# Side-chain edits in a minibinder for a bdelloid NADAR domain-containing protein

The target is a NADAR domain-containing protein from Bdelloidea.

Target sequence: MTSEPVHFYGRNKPFNEFSNFHEAPIELDGYTWPTTEHYFQAQKFVHDQEHYLHVLNLPAPRAAFNYVRTYKSFVRPDWADVKDEVMLKACMAKFGQHKELKDLLLSTGDRLLVEHTENDSYWGDGGDGSGRNQLGITLMKNGFSTEIHERVAAFGDAGGSFAL

Starting minibinder sequence: MIKQLIRLLHRAFRRYVAKNPGIDPEHRARIEALFDELEAKNLTLSQVVDAFVDAFDTPERRRILLQIVAELMKLAEQ

Computed backbone of the complex, before any changes:
Amino acid sequence: MTSEPVHFYGRNKPFNEFSNFHEAPIELDGYTWPTTEHYFQAQKFVHDQEHYLHVLNLPAPRAAFNYVRTYKSFVRPDWADVKDEVMLKACMAKFGQHKELKDLLLSTGDRLLVEHTENDSYWGDGGDGSGRNQLGITLMKNGFSTEIHERVAAFGDAGGSFAL
Amino acid sequence: MIKQLIRLLHRAFRRYVAKNPGIDPEHRARIEALFDELEAKNLTLSQVVDAFVDAFDTPERRRILLQIVAELMKLAEQ
Repeated sequence: MTSEPVHFYGRNKPFNEFSNFHEAPIELDGYTWPTTEHYFQAQKFVHDQEHYLHVLNLPAPRAAFNYVRTYKSFVRPDWADVKDEVMLKACMAKFGQHKELKDLLLSTGDRLLVEHTENDSYWGDGGDGSGRNQLGITLMKNGFSTEIHERVAAFGDAGGSFAL
Repeated sequence: MIKQLIRLLHRAFRRYVAKNPGIDPEHRARIEALFDELEAKNLTLSQVVDAFVDAFDTPERRRILLQIVAELMKLAEQ
């Protein structure tokens, strides 16, 4: 615990770029997704193309979040088993495809990254630090991978520019 | 959080070794010792990165490091 945590949640706050609601389009799985939230929520419907494409085309990440709550009976039965991998894939695309976001992520150094919200104890800290903060852990893995790839690419290896 | 990252990296390394039995046994031993050292310290993310880049110090070893990172990305438990 060497530095003050980076607390992030919601728009118009410092480091809100780490939120899945931040508008940073990503190219992934053959589509352009408006936010990582759109991507994350759509993967709940991977076997139902109509719902999948509907989420893709929603105008805001809040709409994507709410759509899944309305249609939760259509969510893939194995969602609990894959959600961490889905989130990591979305985050790697976001921070790999947007240089300013990559630089921001790397600039946090050794600071603990915390999705600080009373509304989520799995992805966030539950507001009081009791939550798993799984999004923060995901961002840390992403930052480590990004920095390793950049260091190796400095020696002339091609992996970092392609492997994300 | 960094200790959790180090534990995940150790698991990723062992998955790599299981898939690649021809790894240089002296290098493998040095990397196991590195994990022991990293577990004993309170390090920053940047210090952990430096330690791995320094320990994988040839082009072939850097390729191995990238494969270990690929294994890290496949690990679901935290």

All structures and outcomes are computed rather than measured, with each effect on binding predicted from the score of a modelled interface.

## D50W

The first candidate carries D50W in binder helix 3 and is predicted to bind more weakly than the starting design. Asp50 forms a salt bridge with target Arg151, which a neutral tryptophan cannot reproduce. The binder docks differently, placing Trp50 against target Leu88, Met92, Lys141 and Ser145. The starting sequence remains the working design, against which the next candidate is built and judged.

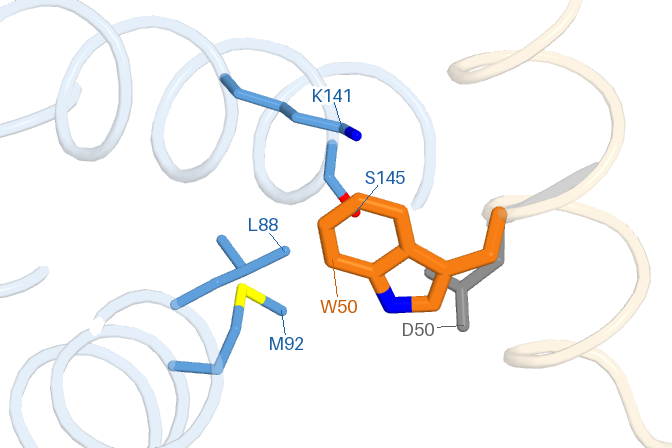
D50W with target Leu88, Met92, Lys141 and Ser145, the old binder superimposed on the new pose (old side chain gray, new orange, target residues blue). In every panel, a dashed line is a polar contact in that particular model; some don't hold up in repeat predictions, and the text doesn't count them.

## V53E

V53E, also in helix 3, is far inferior by the score. Val53 rests against target Arg151 and Phe155, whereas the glutamate variant cannot be placed reliably. Although an acid could in principle pair with the arginine, the cost of burying a charge beside the phenyl ring probably dominates.

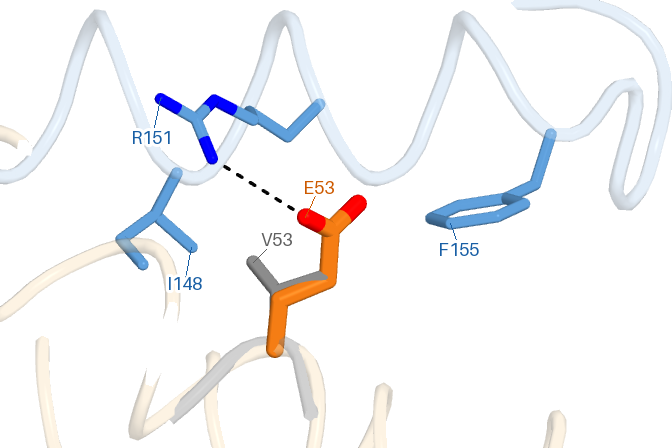
V53E with target Ile148, Arg151 and Phe155.

## L9V and L66M

Combining L9V in helix 1 with L66M in helix 4 is expected to reduce affinity sharply. Leu9 originally touches target Phe144, and Leu66 meets target His149 and Val152. In the candidate's altered pose, the shorter Val9 has no consistent partner, and Met66 lies against target Phe144, Glu147 and Arg151. Either edit, or both, could be responsible.

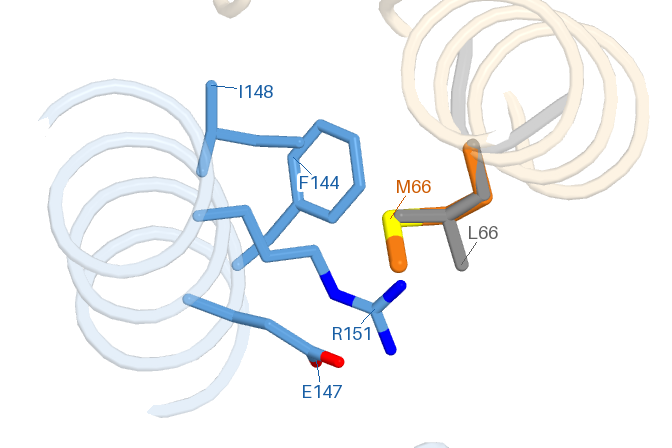
L66M with target Phe144, Glu147, Ile148 and Arg151, the old binder superimposed on the new pose.

## D57S and L65Q

The candidate with D57S and L65Q is predicted to bind much more weakly, and its position on the target is uncertain. Asp57, in a binder loop, has no regular target contact, while Leu65 in helix 4 packs against target Ile148. A polar amide at that hydrophobic contact is the likelier cause, although the edits are not tested separately.

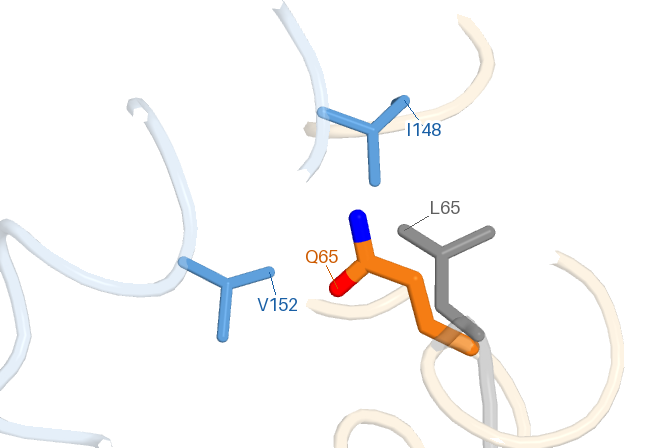
L65Q with target Ile148 and Val152, the variant superimposed on the earlier pose.

## V49R and M73G

Together, V49R and M73G leave predicted affinity about the same. In helix 3, Val49 contacts target Phe144, Glu147 and Arg151. Arg49 retains the first two and forms a salt bridge with Glu147, but brings its positive charge close to that of Arg151.

In helix 4, Met73 contacts target Leu88, Met92, Lys141 and Ser145, whereas Gly73 only grazes target Glu85 and Leu88. Elsewhere, binder Leu45 gains target Met140, and target Phe144 gains binder Val48 while losing Leu72. These changes may cancel out, and neither edit is kept.

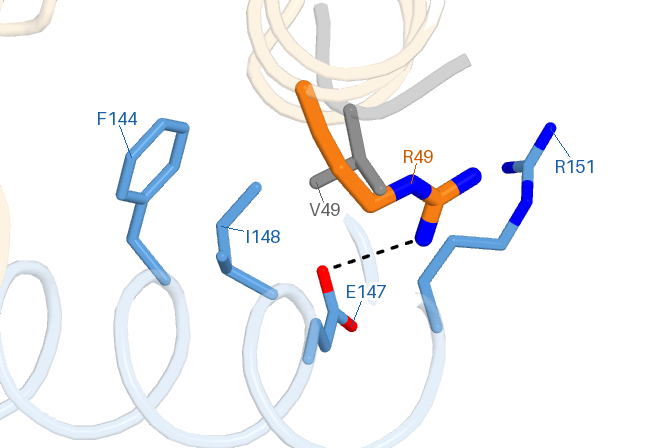
V49R with target Phe144, Glu147, Ile148 and Arg151.

## R62F

R62F in helix 4 is expected to reduce affinity greatly. Arg62 lies against target Val152 and Phe155, but with phenylalanine no dependable binding arrangement emerges. Despite these nonpolar neighbours, the site may need a flexible chain with a charged tip, particularly as target Asp157 is nearby.

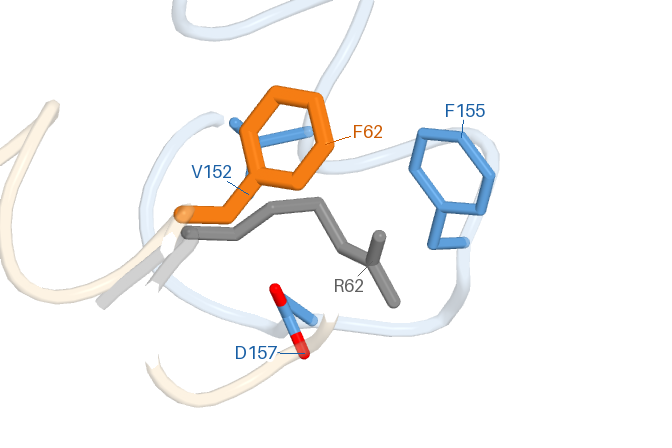
R62F with target Val152, Phe155 and Asp157, the variant superimposed on the earlier pose.

## L45R and M73E

The candidate with L45R and M73E is predicted to bind much more tightly and becomes the working design. Leu45 in helix 3 contacts target Phe144. Arg45 preserves that packing and reaches further across the target, forming a salt bridge with Glu147, hydrogen bonds to the backbone of Leu106 and Gly109, and a backbone hydrogen bond with Asp110. Arginine appears to suit this boundary between nonpolar and polar surface because it has both a hydrocarbon stem and a charged head.

Glu73 retains only target Leu88 among the methionine's partners. Binder Ile2 and Leu5 gain contacts with target Phe144 and Lys141, respectively, and binder Ser46 hydrogen-bonds to target Glu147, while binder Thr44 leaves target Asp110. The network around Arg45 is suggestive, but the gain belongs to the pair of edits.

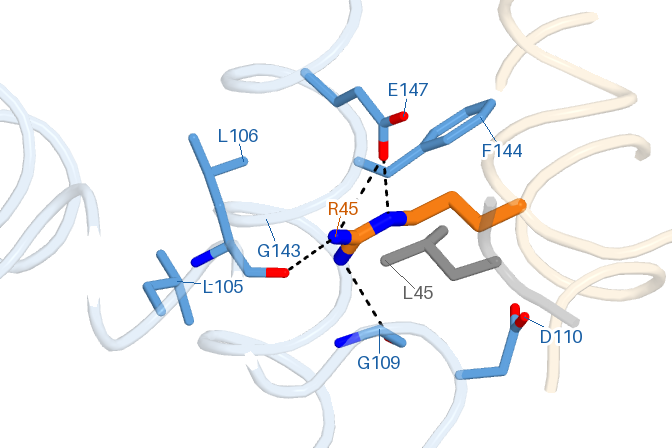
L45R with target Leu105, Leu106, Gly109, Asp110, Gly143, Phe144 and Glu147.

## L66K

By the score, L66K is far inferior to the new working design. Leu66 covers target His149 and Val152, and the lysine variant has no well-defined placement. The site probably prefers leucine's branched, nonpolar shape to a long chain whose charge needs water.

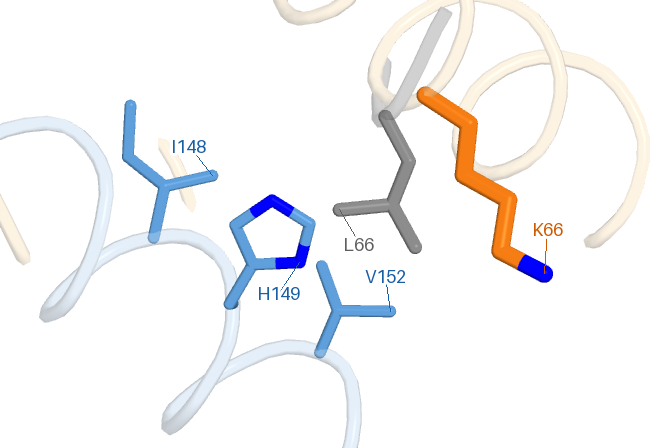
L66K with target Ile148, His149 and Val152, the variant superimposed on the earlier pose.

## V53L and L65W

Pairing V53L with L65W gives much weaker predicted binding. In the working design, Val53 touches target Phe155 and Leu65 touches target Ile148, but the candidate cannot be docked with confidence. Both replacements are hydrophobic and larger, which suggests crowding at one or both sites.

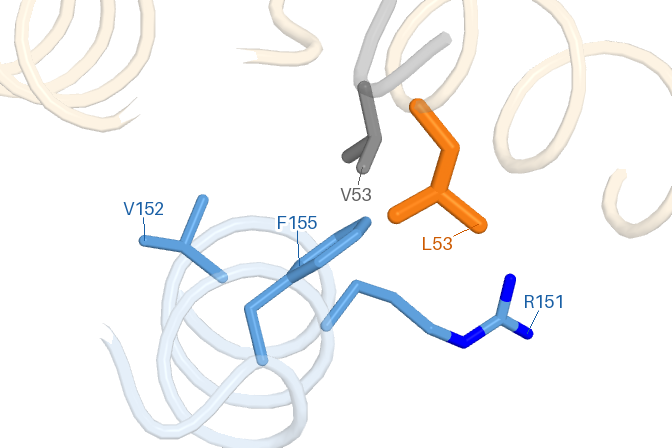
V53L with target Arg151, Val152 and Phe155, the variant superimposed on the earlier pose.

## S46K

S46K in helix 3 is roughly equivalent by the score and is not adopted. Ser46 hydrogen-bonds to target Glu147, which Lys46 merely brushes despite its complementary charge. The serine's bond therefore seems dispensable.

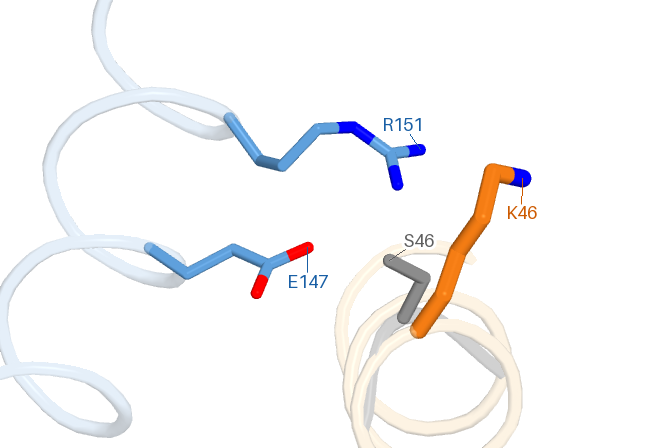
S46K with target Glu147 and Arg151.

## V48M

V48M, also in helix 3, is expected to reduce affinity. Both side chains touch target Phe144, but that ring now gains binder Phe52 and loses Ile2. Hydrogen bonds from binder Arg45 to target Asp110 and from binder Ser46 to target Glu147 also disappear. The longer methionine may displace its neighbours.

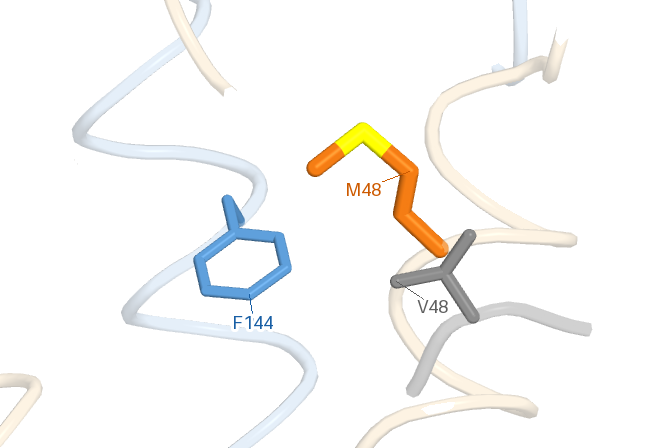
V48M with target Phe144.

## L9Y

With L9Y, the binder is predicted to bind more weakly. Tyr9 keeps the leucine's contact with target Phe144, adds target Ile148 and hydrogen-bonds to target Ser145. Binder Phe52 also reaches Phe144 and Ile148. However, binder Ile2 leaves Phe144, and binder Arg45 and Ser46 lose their respective hydrogen bonds to target Leu106 and Glu147. The larger ring seems to cost more elsewhere than it gains locally.

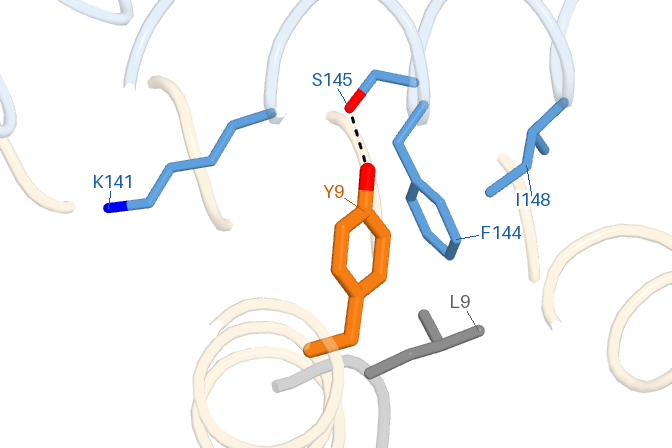
L9Y with target Lys141, Phe144, Ser145 and Ile148.

## E77G

E77G, at the end of helix 4, is expected to enhance affinity and enters the working design. Glu77 has no persistent target contact, whereas the backbone of Gly77 hydrogen-bonds to that of target Glu85. Binder Glu73 gains packing against target Ser145 and a hydrogen bond to target His149, and the backbone bond to target Lys141 passes from binder Leu75 to Ala76. Glycine's flexibility may let the helix end settle, and removing a negative charge near target Asp84 and Glu85 may also help.

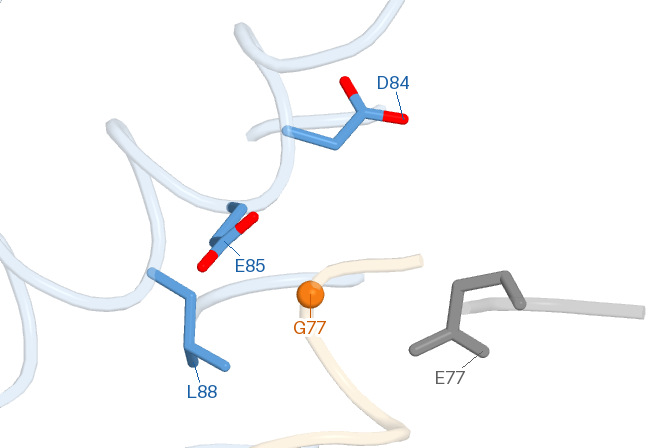
E77G with target Asp84, Glu85 and Leu88, the old binder superimposed on the new pose.

## E73K

The charge reversal E73K is far inferior by the score. Glu73 now packs against target Met92 and Ser145 and hydrogen-bonds to Ser145 and His149. Lys73 keeps Met92 but turns to the backbone of target Ala163 and Leu164. Although binder Leu66 gains target Phe162, binder Leu72 and Ala76 lose target Phe144 and Lys141, respectively. Lysine cannot accept hydrogen bonds as a carboxylate does, and contacts with the target's tail appear to be a poor substitute.

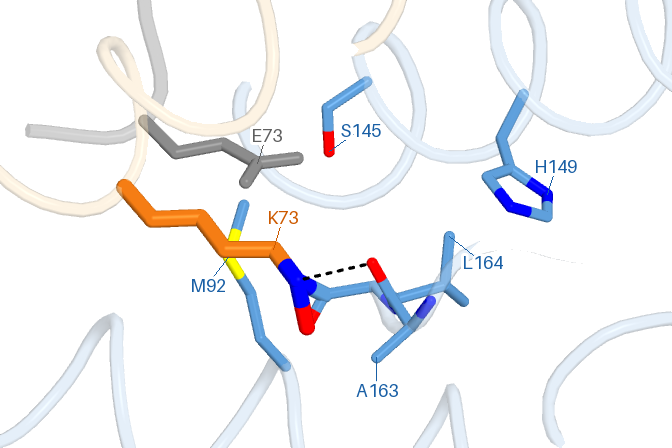
E73K with target Met92, Ser145, His149, Ala163 and Leu164.

## L72Y

The L72Y candidate is predicted to bind more tightly, and the edit is carried forward. Leu72 in helix 4 touches only target Phe144. Tyr72 spans target Lys141, Phe144 and Ser145 and hydrogen-bonds to the Lys141 backbone, while binder Arg45 gains target Gly143. A broader ring with an anchoring hydroxyl plausibly explains the gain.

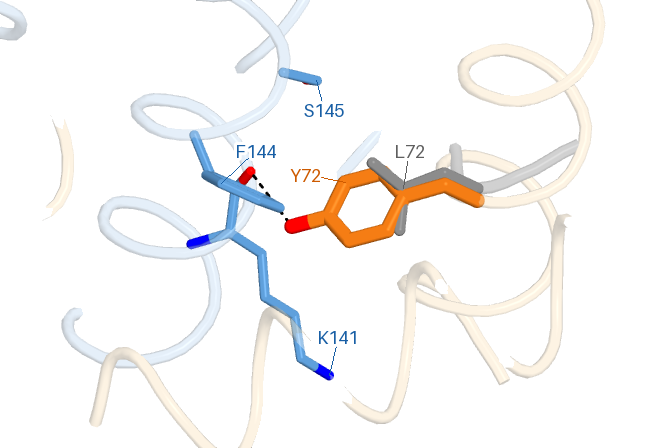
L72Y with target Lys141, Phe144 and Ser145.

## L5P

L5P in helix 1 is expected to reduce affinity. Leu5 contacts target Lys141 and Phe144, but Pro5 reaches only Phe144. Proline also lacks the amide hydrogen used in helical bonding, so it may distort the helix.

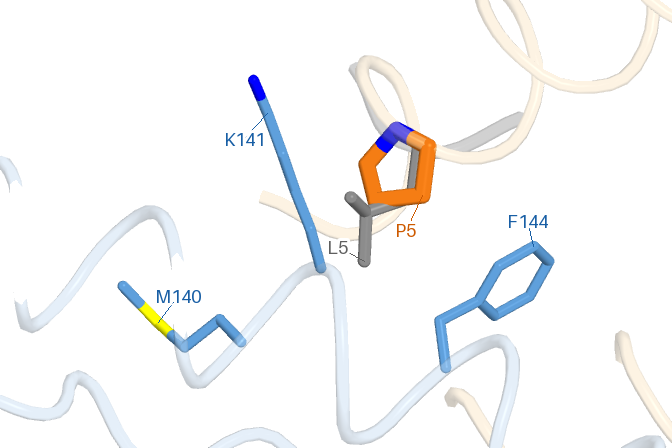
L5P with target Met140, Lys141 and Phe144.

## D50Q

D50Q leaves predicted binding essentially unchanged and is not kept. A hydrogen bond from Gln50 replaces the aspartate's salt bridge with target Arg151. Taken with D50W, this suggests that a polar partner for the arginine matters more than a formal charge.

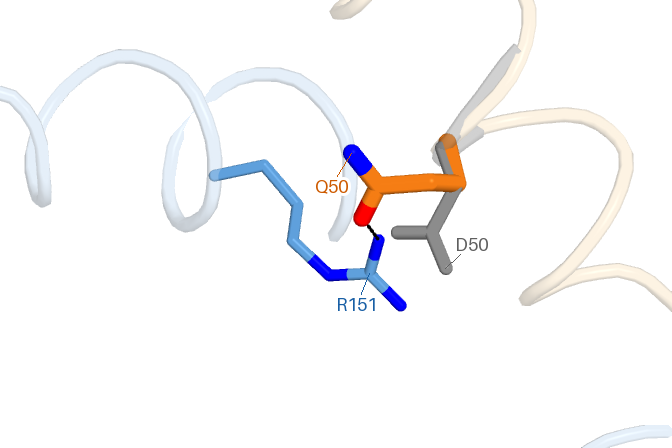
D50Q with target Arg151.

## The design with L45R, L72Y, M73E and E77G

The highest-ranked candidate carries L45R, L72Y, M73E and E77G. Its interface is modelled with confidence, and it is predicted to bind far more tightly than the starting design.

Final sequence: MIKQLIRLLHRAFRRYVAKNPGIDPEHRARIEALFDELEAKNLTRSQVVDAFVDAFDTPERRRILLQIVAEYEKLAGQ

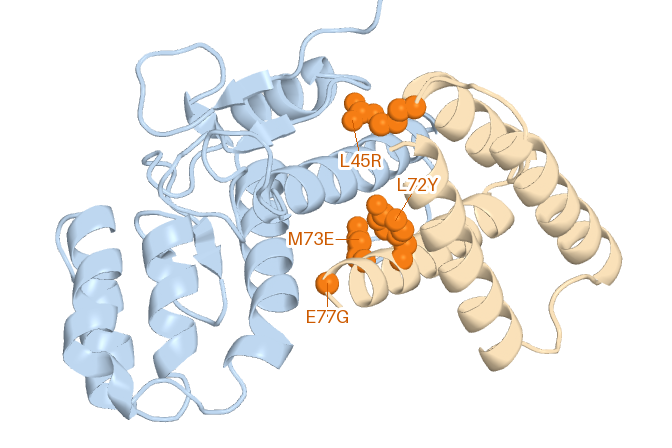
The final complex, with the target pale blue, the binder pale orange and the side chains that differ from the start as orange spheres.

The predictions favor close hydrophobic packing along the target helix bearing Phe144, Ile148, Val152 and Phe155. The binder supplies it through leucines at positions 5, 9, 65 and 66 and valines at 48, 49 and 53. Around this core, the favored binder residues combine packing with polar bonds: Arg45 toward target Glu147 and the nearby backbone, Arg62 toward target Asp157, Tyr72 toward target Lys141, and Glu73 toward target Ser145 and His149. Glycine suits binder position 77, while positions 46 and 50 tolerate the polar alternatives tried.

The predictions disfavor proline at binder position 5, added bulk at 9 or 48, aromatic rings at 50 or 62, glutamate at 53, and lysine at 66 or 73. Polar or bulky replacements at 65 are also suspect, although they appear only in paired edits.